The target is a BTB domain-containing protein from Triticum.

Target sequence: MKEDKMASVIQIKDMESKVFQALLSFIYTDSLPEMEMNTIEEGKAQETLWLQHLLAAADTYDLQRLKALCEERLCEHIDVSSMTTILTQAEQLNCCGMKGVCFEFSQNYH

Starting antibody Fv: VH: EVQLVESGGNLVQPGGSLRLSCEVSGFTDKPFFASWVRQAPGQGLEWLSIIFPVGFKVYAESVKDRFTISRPDSKNTLYLQMNSLRAEDTGTYFCARLGVEDGKIEGVWGQGTTVTVSS VL: DIQMTQSPSSLSASVGDRVTITCQASQDIGNWLNWYQQKPGKAPKLLIYGKHIQHTGVSSKFSGSGSGTHFTLTISSLQPEDIATYYCQQPQFPWGSFGGGTKVEIK

This is the structural model for those sequences.
């Protein structure tokens, strides 16, 4: 029991700290980590928020490959509830591909 | 070029308290991780604490109830508050910055400040 | 707790020799490994991060390799300025555990 707890990594629970852990992980491993989720419904909304924060961090640190990976993953997360915030971010950060997918979604959905 | 300078090391009695400072200077506007690491005389390096750019803090088990890392919002200064000091806390204390520049890790250390805990 | 075990604890070699230092982790840490150089009386200096990535400004004579739990630092041609203690570190979780160090000297 004690050894099982000691084998666990320290769990980071707040969104912004998870983002910086993921940023560091990308630099060390050259791959985008997966976010841990508590529930299926909350997990998708939280993963979208996590990806948006990670995209902003990737832009801040000039990590173009991470930025592209986040854009690709965010395009998979566009839905009725997320489209407005994703489009706003795509405009702020000049993510032309992401803007295009948001416009295609709005045309097809409405 | 980022530079770090530690200060506040002193002779302190067991059970006492001390606050170390680390001044961070140089041309960087990007957020960074910061750590404290100590080295007892003639010994190896021991990590003590890290603070994330957004203020999340992690401590080594050996110090987590006694030491507090902080970085006030309006300052380029990192602190380590050390309480309930013990003889085994004697050593040189380094601050370290881990930043990201041009997609690469930029690790910079200060030269250290010496803490002696003795009666 | 991730334990980092370095070997040897000290070594002596001749100028120009190839030197290899090893570091073993108590569990798989992937690419989460740093190497540091600490010259006498000085602060540590980051040499290698992510197992094999050279920190900016570090000579190509320093190289890192390994996988999982077994890692090496190689100095291709030892020179007097390389006299130092070398530390490995896993920076993942719990954050920051270091190996015991390898003191490198010249005969």
């Amino acid at each position: 029991m004690k050894e099982d707890k000691m084998a666990s990594v320290i769990q980071i629970k707040d969104m912004e700290s998870k983002v910086f852990q993921a940023l560091l992980s990308f630099i060390y491993t050259d791959s985008l980590p997966e976010m841990e989720m508590n529930t299926i419904e909350e997990g998708k909304a939280q993963e979208t928020l996590w990806l948006q924060h990670l995209l902003a961090a990737a832009d801040t640190y000039d990590l173009q490959r991470l930025k592209a990976l986040c854009e690709e993953r965010l395009c998979e997360h566009i839905d009725v509830s997320s489209m407005t915030t994703i489009l706003t971010q795509a405009e702020q950060l000049n993510c032309c591909g992401m803007k295009g997918v948001c416009f295609e979604f709005s045309q097809n959905y409405h | 070029e980022v530079q770090l300078v530690e200060s506040g090391g002193n002779l302190v009695q067991p059970g006492g308290s001390l606050r170390l400072s680390c001044e961070v200077s140089g041309f960087t506007d990007k957020p960074f991780f910061a750590s404290w690491v100590r080295q007892a005389p003639g010994q190896g390096l021991e990590w003590l604490s890290i603070i994330f750019p957004v203020g999340f803090k992690v401590y080594a088990e050996s110090v987590k109830d006694r030491f507090t890392i902080s970085r006030p919002d309006s300052k380029n200064t990192l602190y380590l508050q050390m309480n309930s000091l013990r003889a085994e806390d004697t050593g040189t204390y380094f601050c370290a910055r881990l930043g990201v520049e041009d997609g690469k890790i930029e690790g910079v250390w200060g030269q250290g400040t010496t803490v002696t805990v003795s009666s | 707790d991730i334990q980092m075990t370095q070997s040897p604890s000290s070594l002596s070699a001749s100028v120009g020799d190839r030197v290899t230092i090893t570091c073993q982790a108590s569990q798989d840490i992937g690419n989460w490994l740093n190497w540091y150089q600490q010259k006498p009386g000085k602060a540590p200096k980051l040499l290698i991060y992510g197992k094999h990535i050279q920190h900016t400004g570090v000579s190509s004579k320093f190289s890192g390799s390994g996988s999982g739990t077994h890692f090496t630092l190689t100095i291709s041609s030892l020179q007097p300025e390389d006299i130092a203690t070398y530390y490995c570190q896993q920076p993942q979780f719990p954050w920051g555990s270091f190996g015991g160090g390898t003191k490198v000297e010249i005969k």

All structures are predicted, and each reported effect comes from a model's assessment of the interface rather than from measurement.

## Candidate 1

Q: What does H:F56Y/H:V100I do? (H: and L: mark the heavy and light chains, each numbered sequentially; unprefixed residues are the target's.) H:Phe56 in CDR-H2 touches Ile12 and Ser17, and H:Val100 in CDR-H3 touches Ile27 and Tyr61.

A: The pair is favored by the calculation and becomes the parent, the best design so far. H:Tyr56 keeps only Ser17, while H:Ile100 adds Leu23. Fuller hydrophobic packing may help, but neither mutation is tested alone.

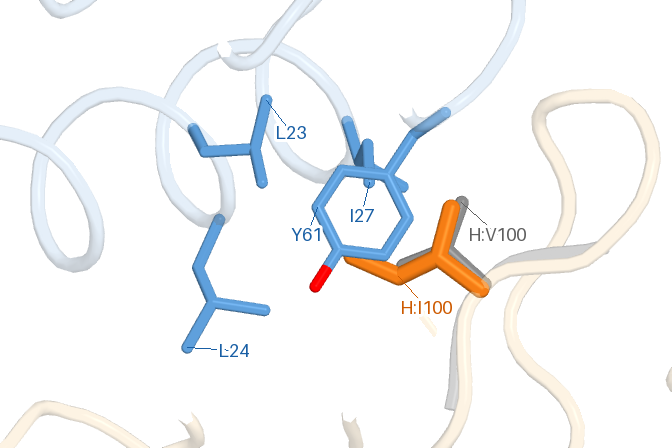
H:V100I near Leu23, Ile27 and Tyr61, with the old side chain gray, the new one orange and target residues blue. Dashes in these pictures mark polar contacts in a single prediction; the discussion ignores those that don't recur across predictions.

## Candidate 2

Q: H:Gly103 in CDR-H3 only grazes Ile27, Tyr61 and Leu63. How does H:G103R fare?

A: The calculation disfavors it. The arginine forms a salt bridge with Asp30, hydrogen-bonds to the Ile27 backbone and touches Leu63, but H:Ile105 loses Tyr28. The loop may need glycine's flexibility more than these contacts.

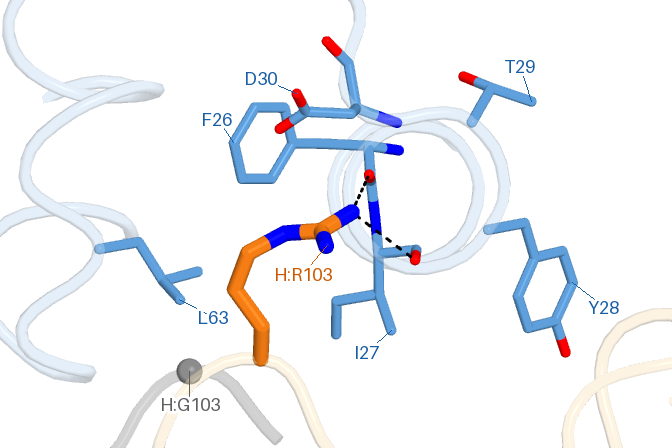
H:G103R beside Ile27, Asp30 and Leu63.

## Candidate 3

Q: H:Ile100 lies against Leu23, Ile27 and Tyr61. What about H:I100Y?

A: It is strongly disfavored, and the model cannot place the antibody reliably. A rigid, hydroxyl-bearing ring probably fits this hydrophobic patch poorly.

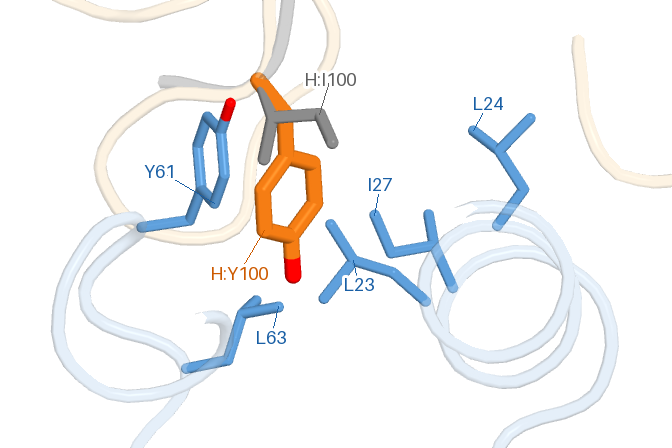
H:I100Y laid onto the parent's pose, near Leu23, Ile27 and Tyr61.

## Candidate 4

Q: H:Tyr56 touches Ser17, and L:Trp32 in CDR-L1 covers Leu24, Ser25 and Tyr28. What follows from H:Y56N/L:W32R?

A: The calculation strongly disfavors the pair and finds no dependable binding mode. Replacing two aromatic rings with polar groups may sacrifice packing, though either mutation could be responsible.

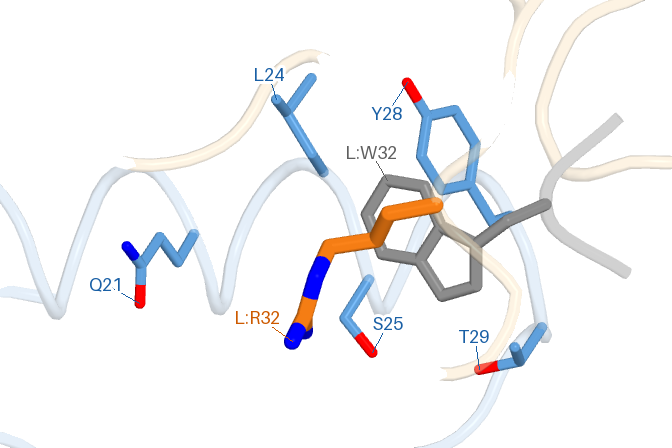
L:W32R near Leu24, Ser25 and Tyr28.

## Candidate 5

Q: H:Val54 in CDR-H2 rests against Glu16 and Phe20. Where does H:V54S lead?

A: To a new parent, favored by the calculation. Serine keeps both contacts and adds a hydrogen bond to Ser17. A small hydroxyl side chain plausibly suits this partly polar stretch of helix.

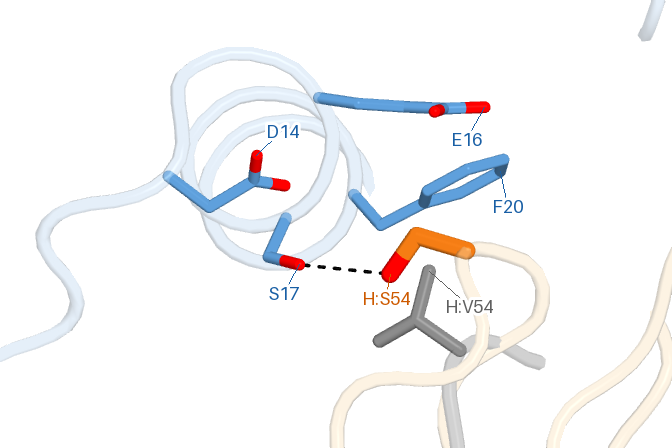
H:V54S beside Glu16, Ser17 and Phe20.

## Candidate 6

Q: What happens with H:G103F, at the glycine that skims Ile27, Tyr61 and Leu63?

A: This candidate is heavily disfavored, and its placement is uncertain. Despite the hydrophobic neighbors, the ring may crowd the site or distort the loop.

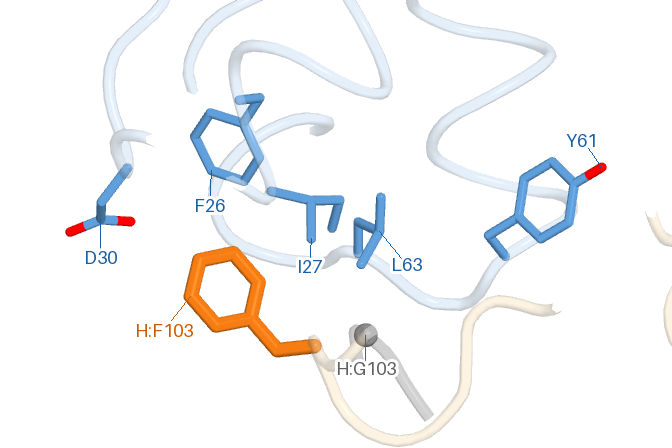
H:G103F near Ile27, Tyr61 and Leu63.

## Candidate 7

Q: In the parent, H:Phe52 of CDR-H2 contacts Ile12 and Ser17. What is the effect of H:F52T?

A: The calculation disfavors it by a wide margin. Threonine hydrogen-bonds to Ser17 but misses Ile12, while H:Ser54 loses Phe20 and H:Tyr56 loses Ser17. The ring seems to support the whole loop's packing, which one hydrogen bond cannot replace.

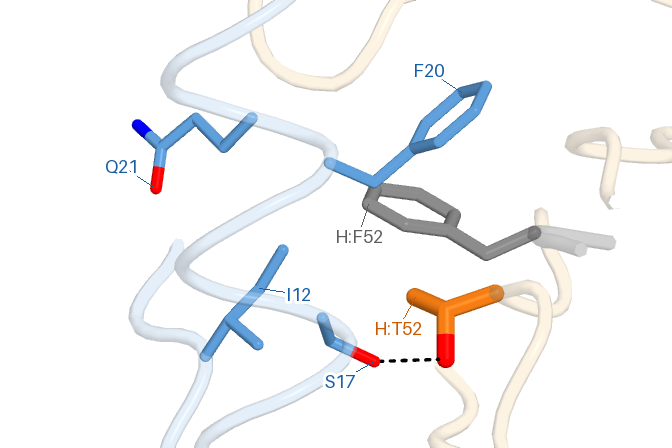
H:F52T among Ile12, Ser17 and Phe20.

## Candidate 8

Q: H:Tyr56 now meets Ile12 and Ser17, and H:Ile100 meets Leu23, Ile27 and Tyr61. How is H:Y56L/H:I100K received?

A: It is strongly disfavored, with no trustworthy docking. Burying lysine's charge in a hydrophobic patch is a likely cost, but the leucine may contribute too.

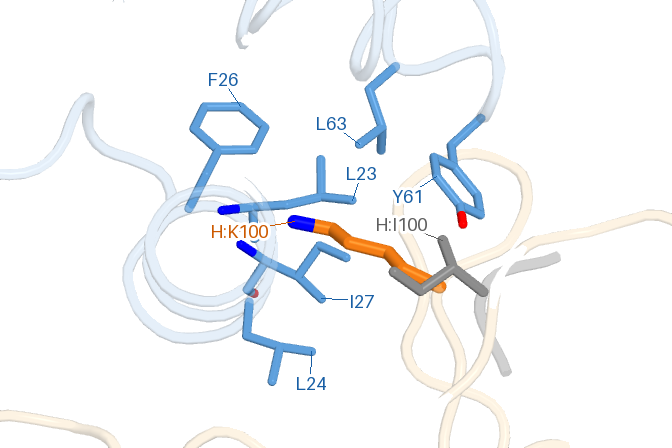
H:I100K laid onto the parent's pose, near Leu23, Ile27 and Tyr61.

## Candidate 9

Q: Both H:Phe52 and H:Tyr56 touch Ile12 and Ser17. What comes of H:F52N/H:Y56H?

A: The calculation sharply disfavors the pair and cannot settle on an arrangement. Losing phenylalanine could be enough, as the threonine result suggests, so histidine's part is unknown.

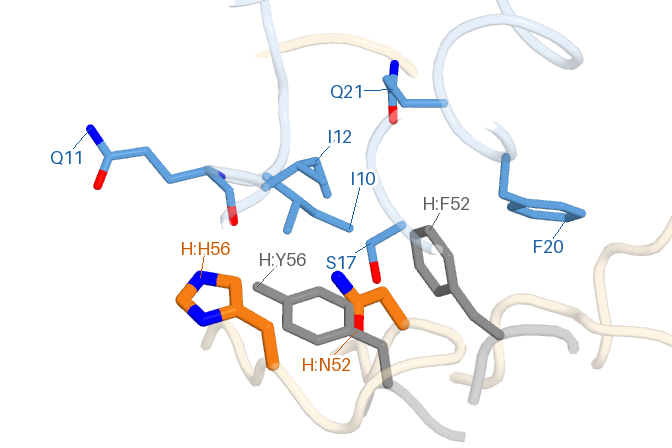
H:F52N/H:Y56H near Ile12, Ser17 and Phe20.

## Candidate 10

Q: H:Phe33 in CDR-H1 contacts Phe20 and Leu24, while H:Ser54 touches Glu16 and Phe20 and bonds to Ser17. What does H:F33M/H:S54Y bring?

A: It is neither favored nor disfavored, so the parent stays. Methionine retains only Phe20, and tyrosine lies against Glu16, hydrogen-bonding to it through the backbone. The antibody shifts, with H:Phe52 trading Ile12 for Glu16 and Phe20. Gains and losses may cancel.

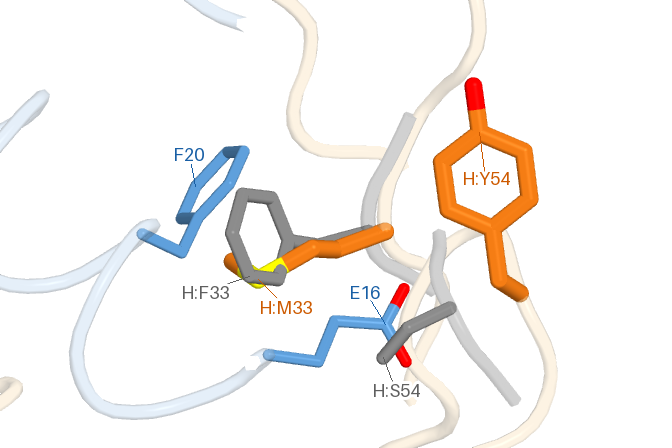
H:F33M/H:S54Y near Glu16 and Phe20, with the old binder laid onto the new pose.

## Candidate 11

Q: L:Asn31 in CDR-L1 just brushes Tyr28 and Thr29. Does L:N31I make a difference?

A: The calculation is indifferent, and the mutation is not kept. Isoleucine engages both residues more fully, but L:Trp95 loses Leu24, perhaps offsetting the gain.

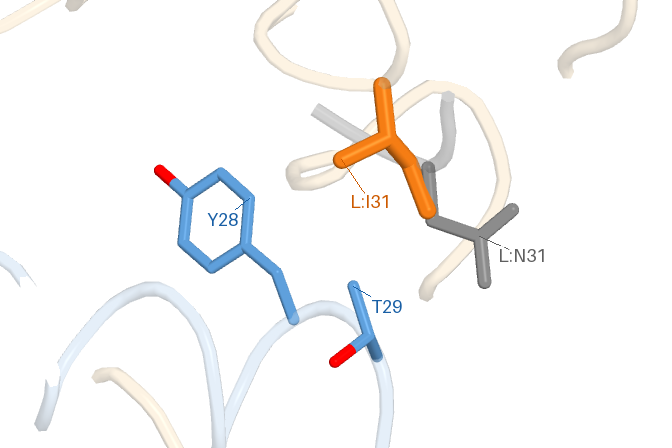
L:N31I beside Tyr28 and Thr29.

## Candidate 12

Q: H:Phe33 spans Phe20 and Leu24. How does H:F33I compare?

A: It is disfavored by the calculation. Isoleucine reaches only Phe20, and H:Ser54 loses Phe20 as it and H:Tyr56 pick up Asp14. Methionine also lost Leu24, in a neutral pair, so isoleucine's branched shape may matter more than that contact.

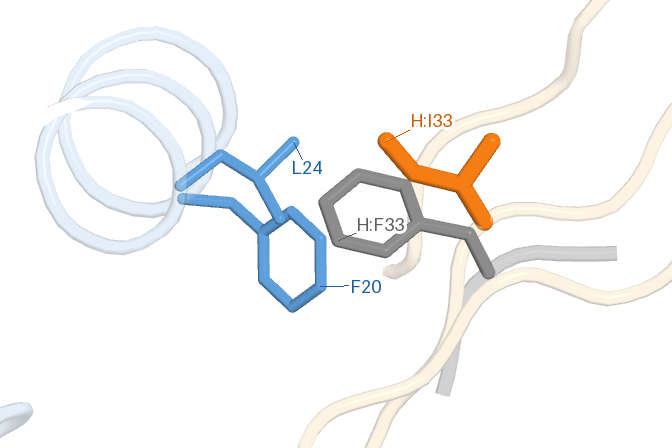
H:F33I beside Phe20 and Leu24.

## Candidate 13

Q: What about H:G103S, given glycine's faint contact with Ile27, Tyr61 and Leu63?

A: The calculation disfavors it. Serine only skims Ile27, Asp62 and Leu63, so the contacts explain little. With arginine and phenylalanine also disfavored, the loop probably needs a conformation that glycine allows.

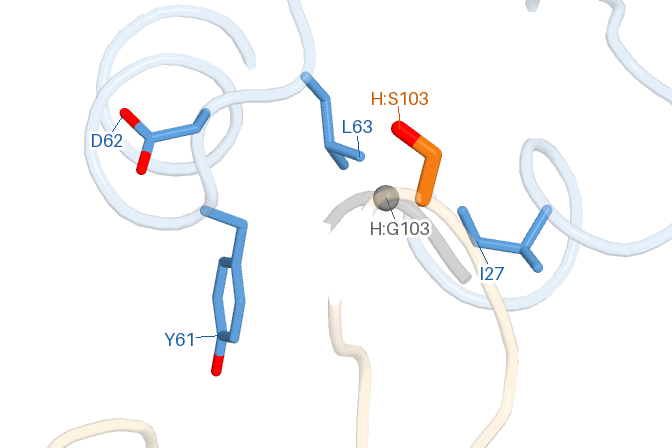
H:G103S near Ile27, Asp62 and Leu63.

## Candidate 14

Q: H:Ser54 bonds to Ser17 and touches Glu16 and Phe20. What changes with H:S54D?

A: The calculation rates it level with the parent, which stays. Aspartate keeps those partners and adds a hydrogen bond to the Ser17 backbone, but its negative charge sits near Glu16. Repulsion may cancel the extra bond.

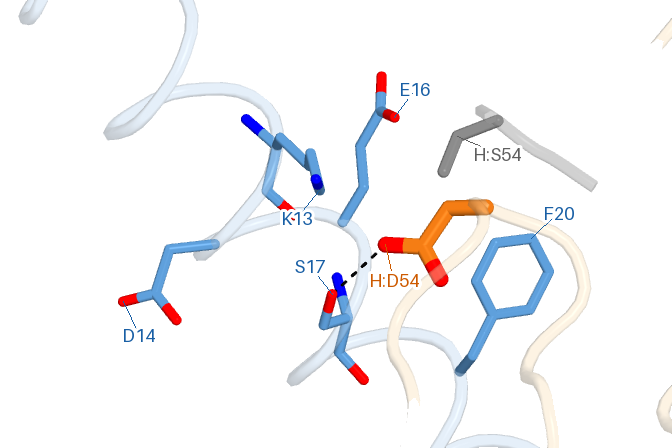
H:S54D beside Glu16, Ser17 and Phe20.

## Candidate 15

Q: H:Ser54 faces Glu16, Ser17 and Phe20, and H:Ile100 faces Leu23, Ile27 and Tyr61. How does H:S54H/H:I100W turn out?

A: It is strongly disfavored, and no reliable complex emerges. Tryptophan is the likelier cause, since tyrosine alone was very costly at H:100 but was tolerated, in a pair, at H:54.

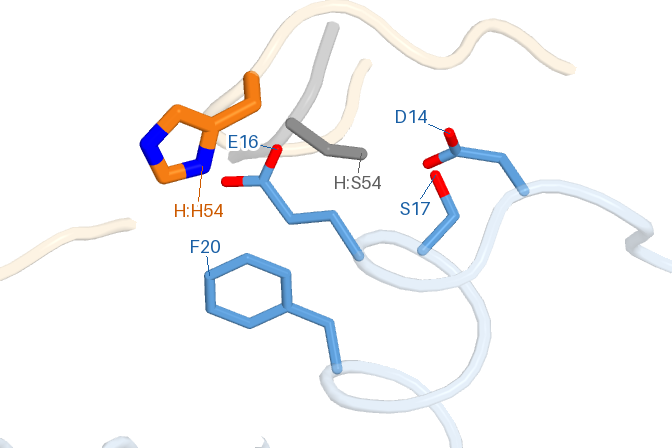
H:S54H laid onto the parent's pose, near Glu16, Ser17 and Phe20.

## Candidate 16

Q: L:Trp32 lies across Leu24, Ser25 and Tyr28. What does L:W32F do?

A: The calculation favors it, making it the new parent. Phenylalanine keeps all three contacts and adds Gln21. The antibody shifts: H:Pro31 gains Thr60 and H:Phe52 trades Ile12 for Glu16 and Phe20, while H:Phe33 loses Leu24 and H:Pro53 loses Phe20. The smaller ring may seat better against the helix.

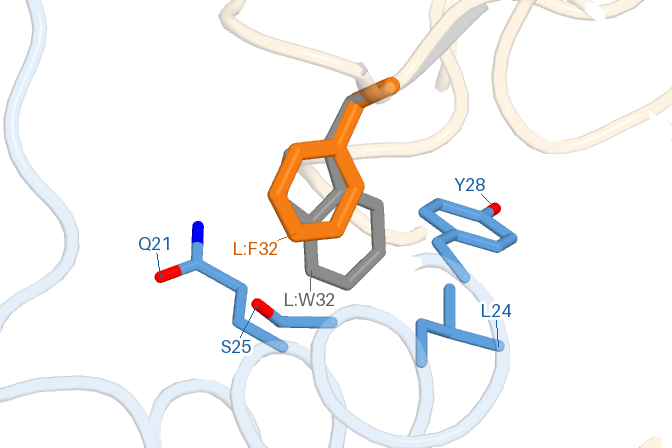
L:W32F near Gln21, Leu24, Ser25 and Tyr28, with the old binder laid onto the new pose.

## The resulting design

The best design carries H:V54S/H:F56Y/H:V100I/L:W32F. It is strongly favored over the start, and its predicted interface is moderately confident.

Final sequence: VH: EVQLVESGGNLVQPGGSLRLSCEVSGFTDKPFFASWVRQAPGQGLEWLSIIFPSGYKVYAESVKDRFTISRPDSKNTLYLQMNSLRAEDTGTYFCARLGIEDGKIEGVWGQGTTVTVSS VL: DIQMTQSPSSLSASVGDRVTITCQASQDIGNFLNWYQQKPGKAPKLLIYGKHIQHTGVSSKFSGSGSGTHFTLTISSLQPEDIATYYCQQPQFPWGSFGGGTKVEIK

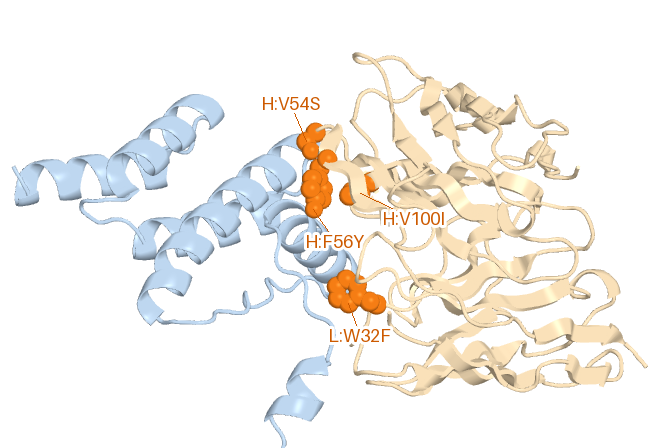
The final complex, with the target pale blue, the binder pale orange and the mutated side chains as orange spheres.

## What this target wants

The predictions favor hydrophobic coverage of the helical face from Phe20 to Tyr28. That means phenylalanine at H:33 and H:52 against Phe20, phenylalanine at L:32 over Leu24 and Tyr28, and a medium aliphatic side chain such as isoleucine at H:100 against Leu23, Ile27 and Tyr61.

Polar groups suit the edges. In the final model, H:Ser54 hydrogen-bonds to Glu16 and H:Tyr56 to Asp14. The unmutated H:Lys30 forms a salt bridge with Asp62, while CDR-L3 contacts Ile10 through Ile12.

The predictions argue against replacing H:Gly103, putting a small polar residue at H:52 or isoleucine at H:33, and placing a bulky ring at H:100. Charges at H:100 or L:32 are also suspect, though tested only in pairs. A new hydrogen bond or salt bridge appears to help only when the surrounding packing survives.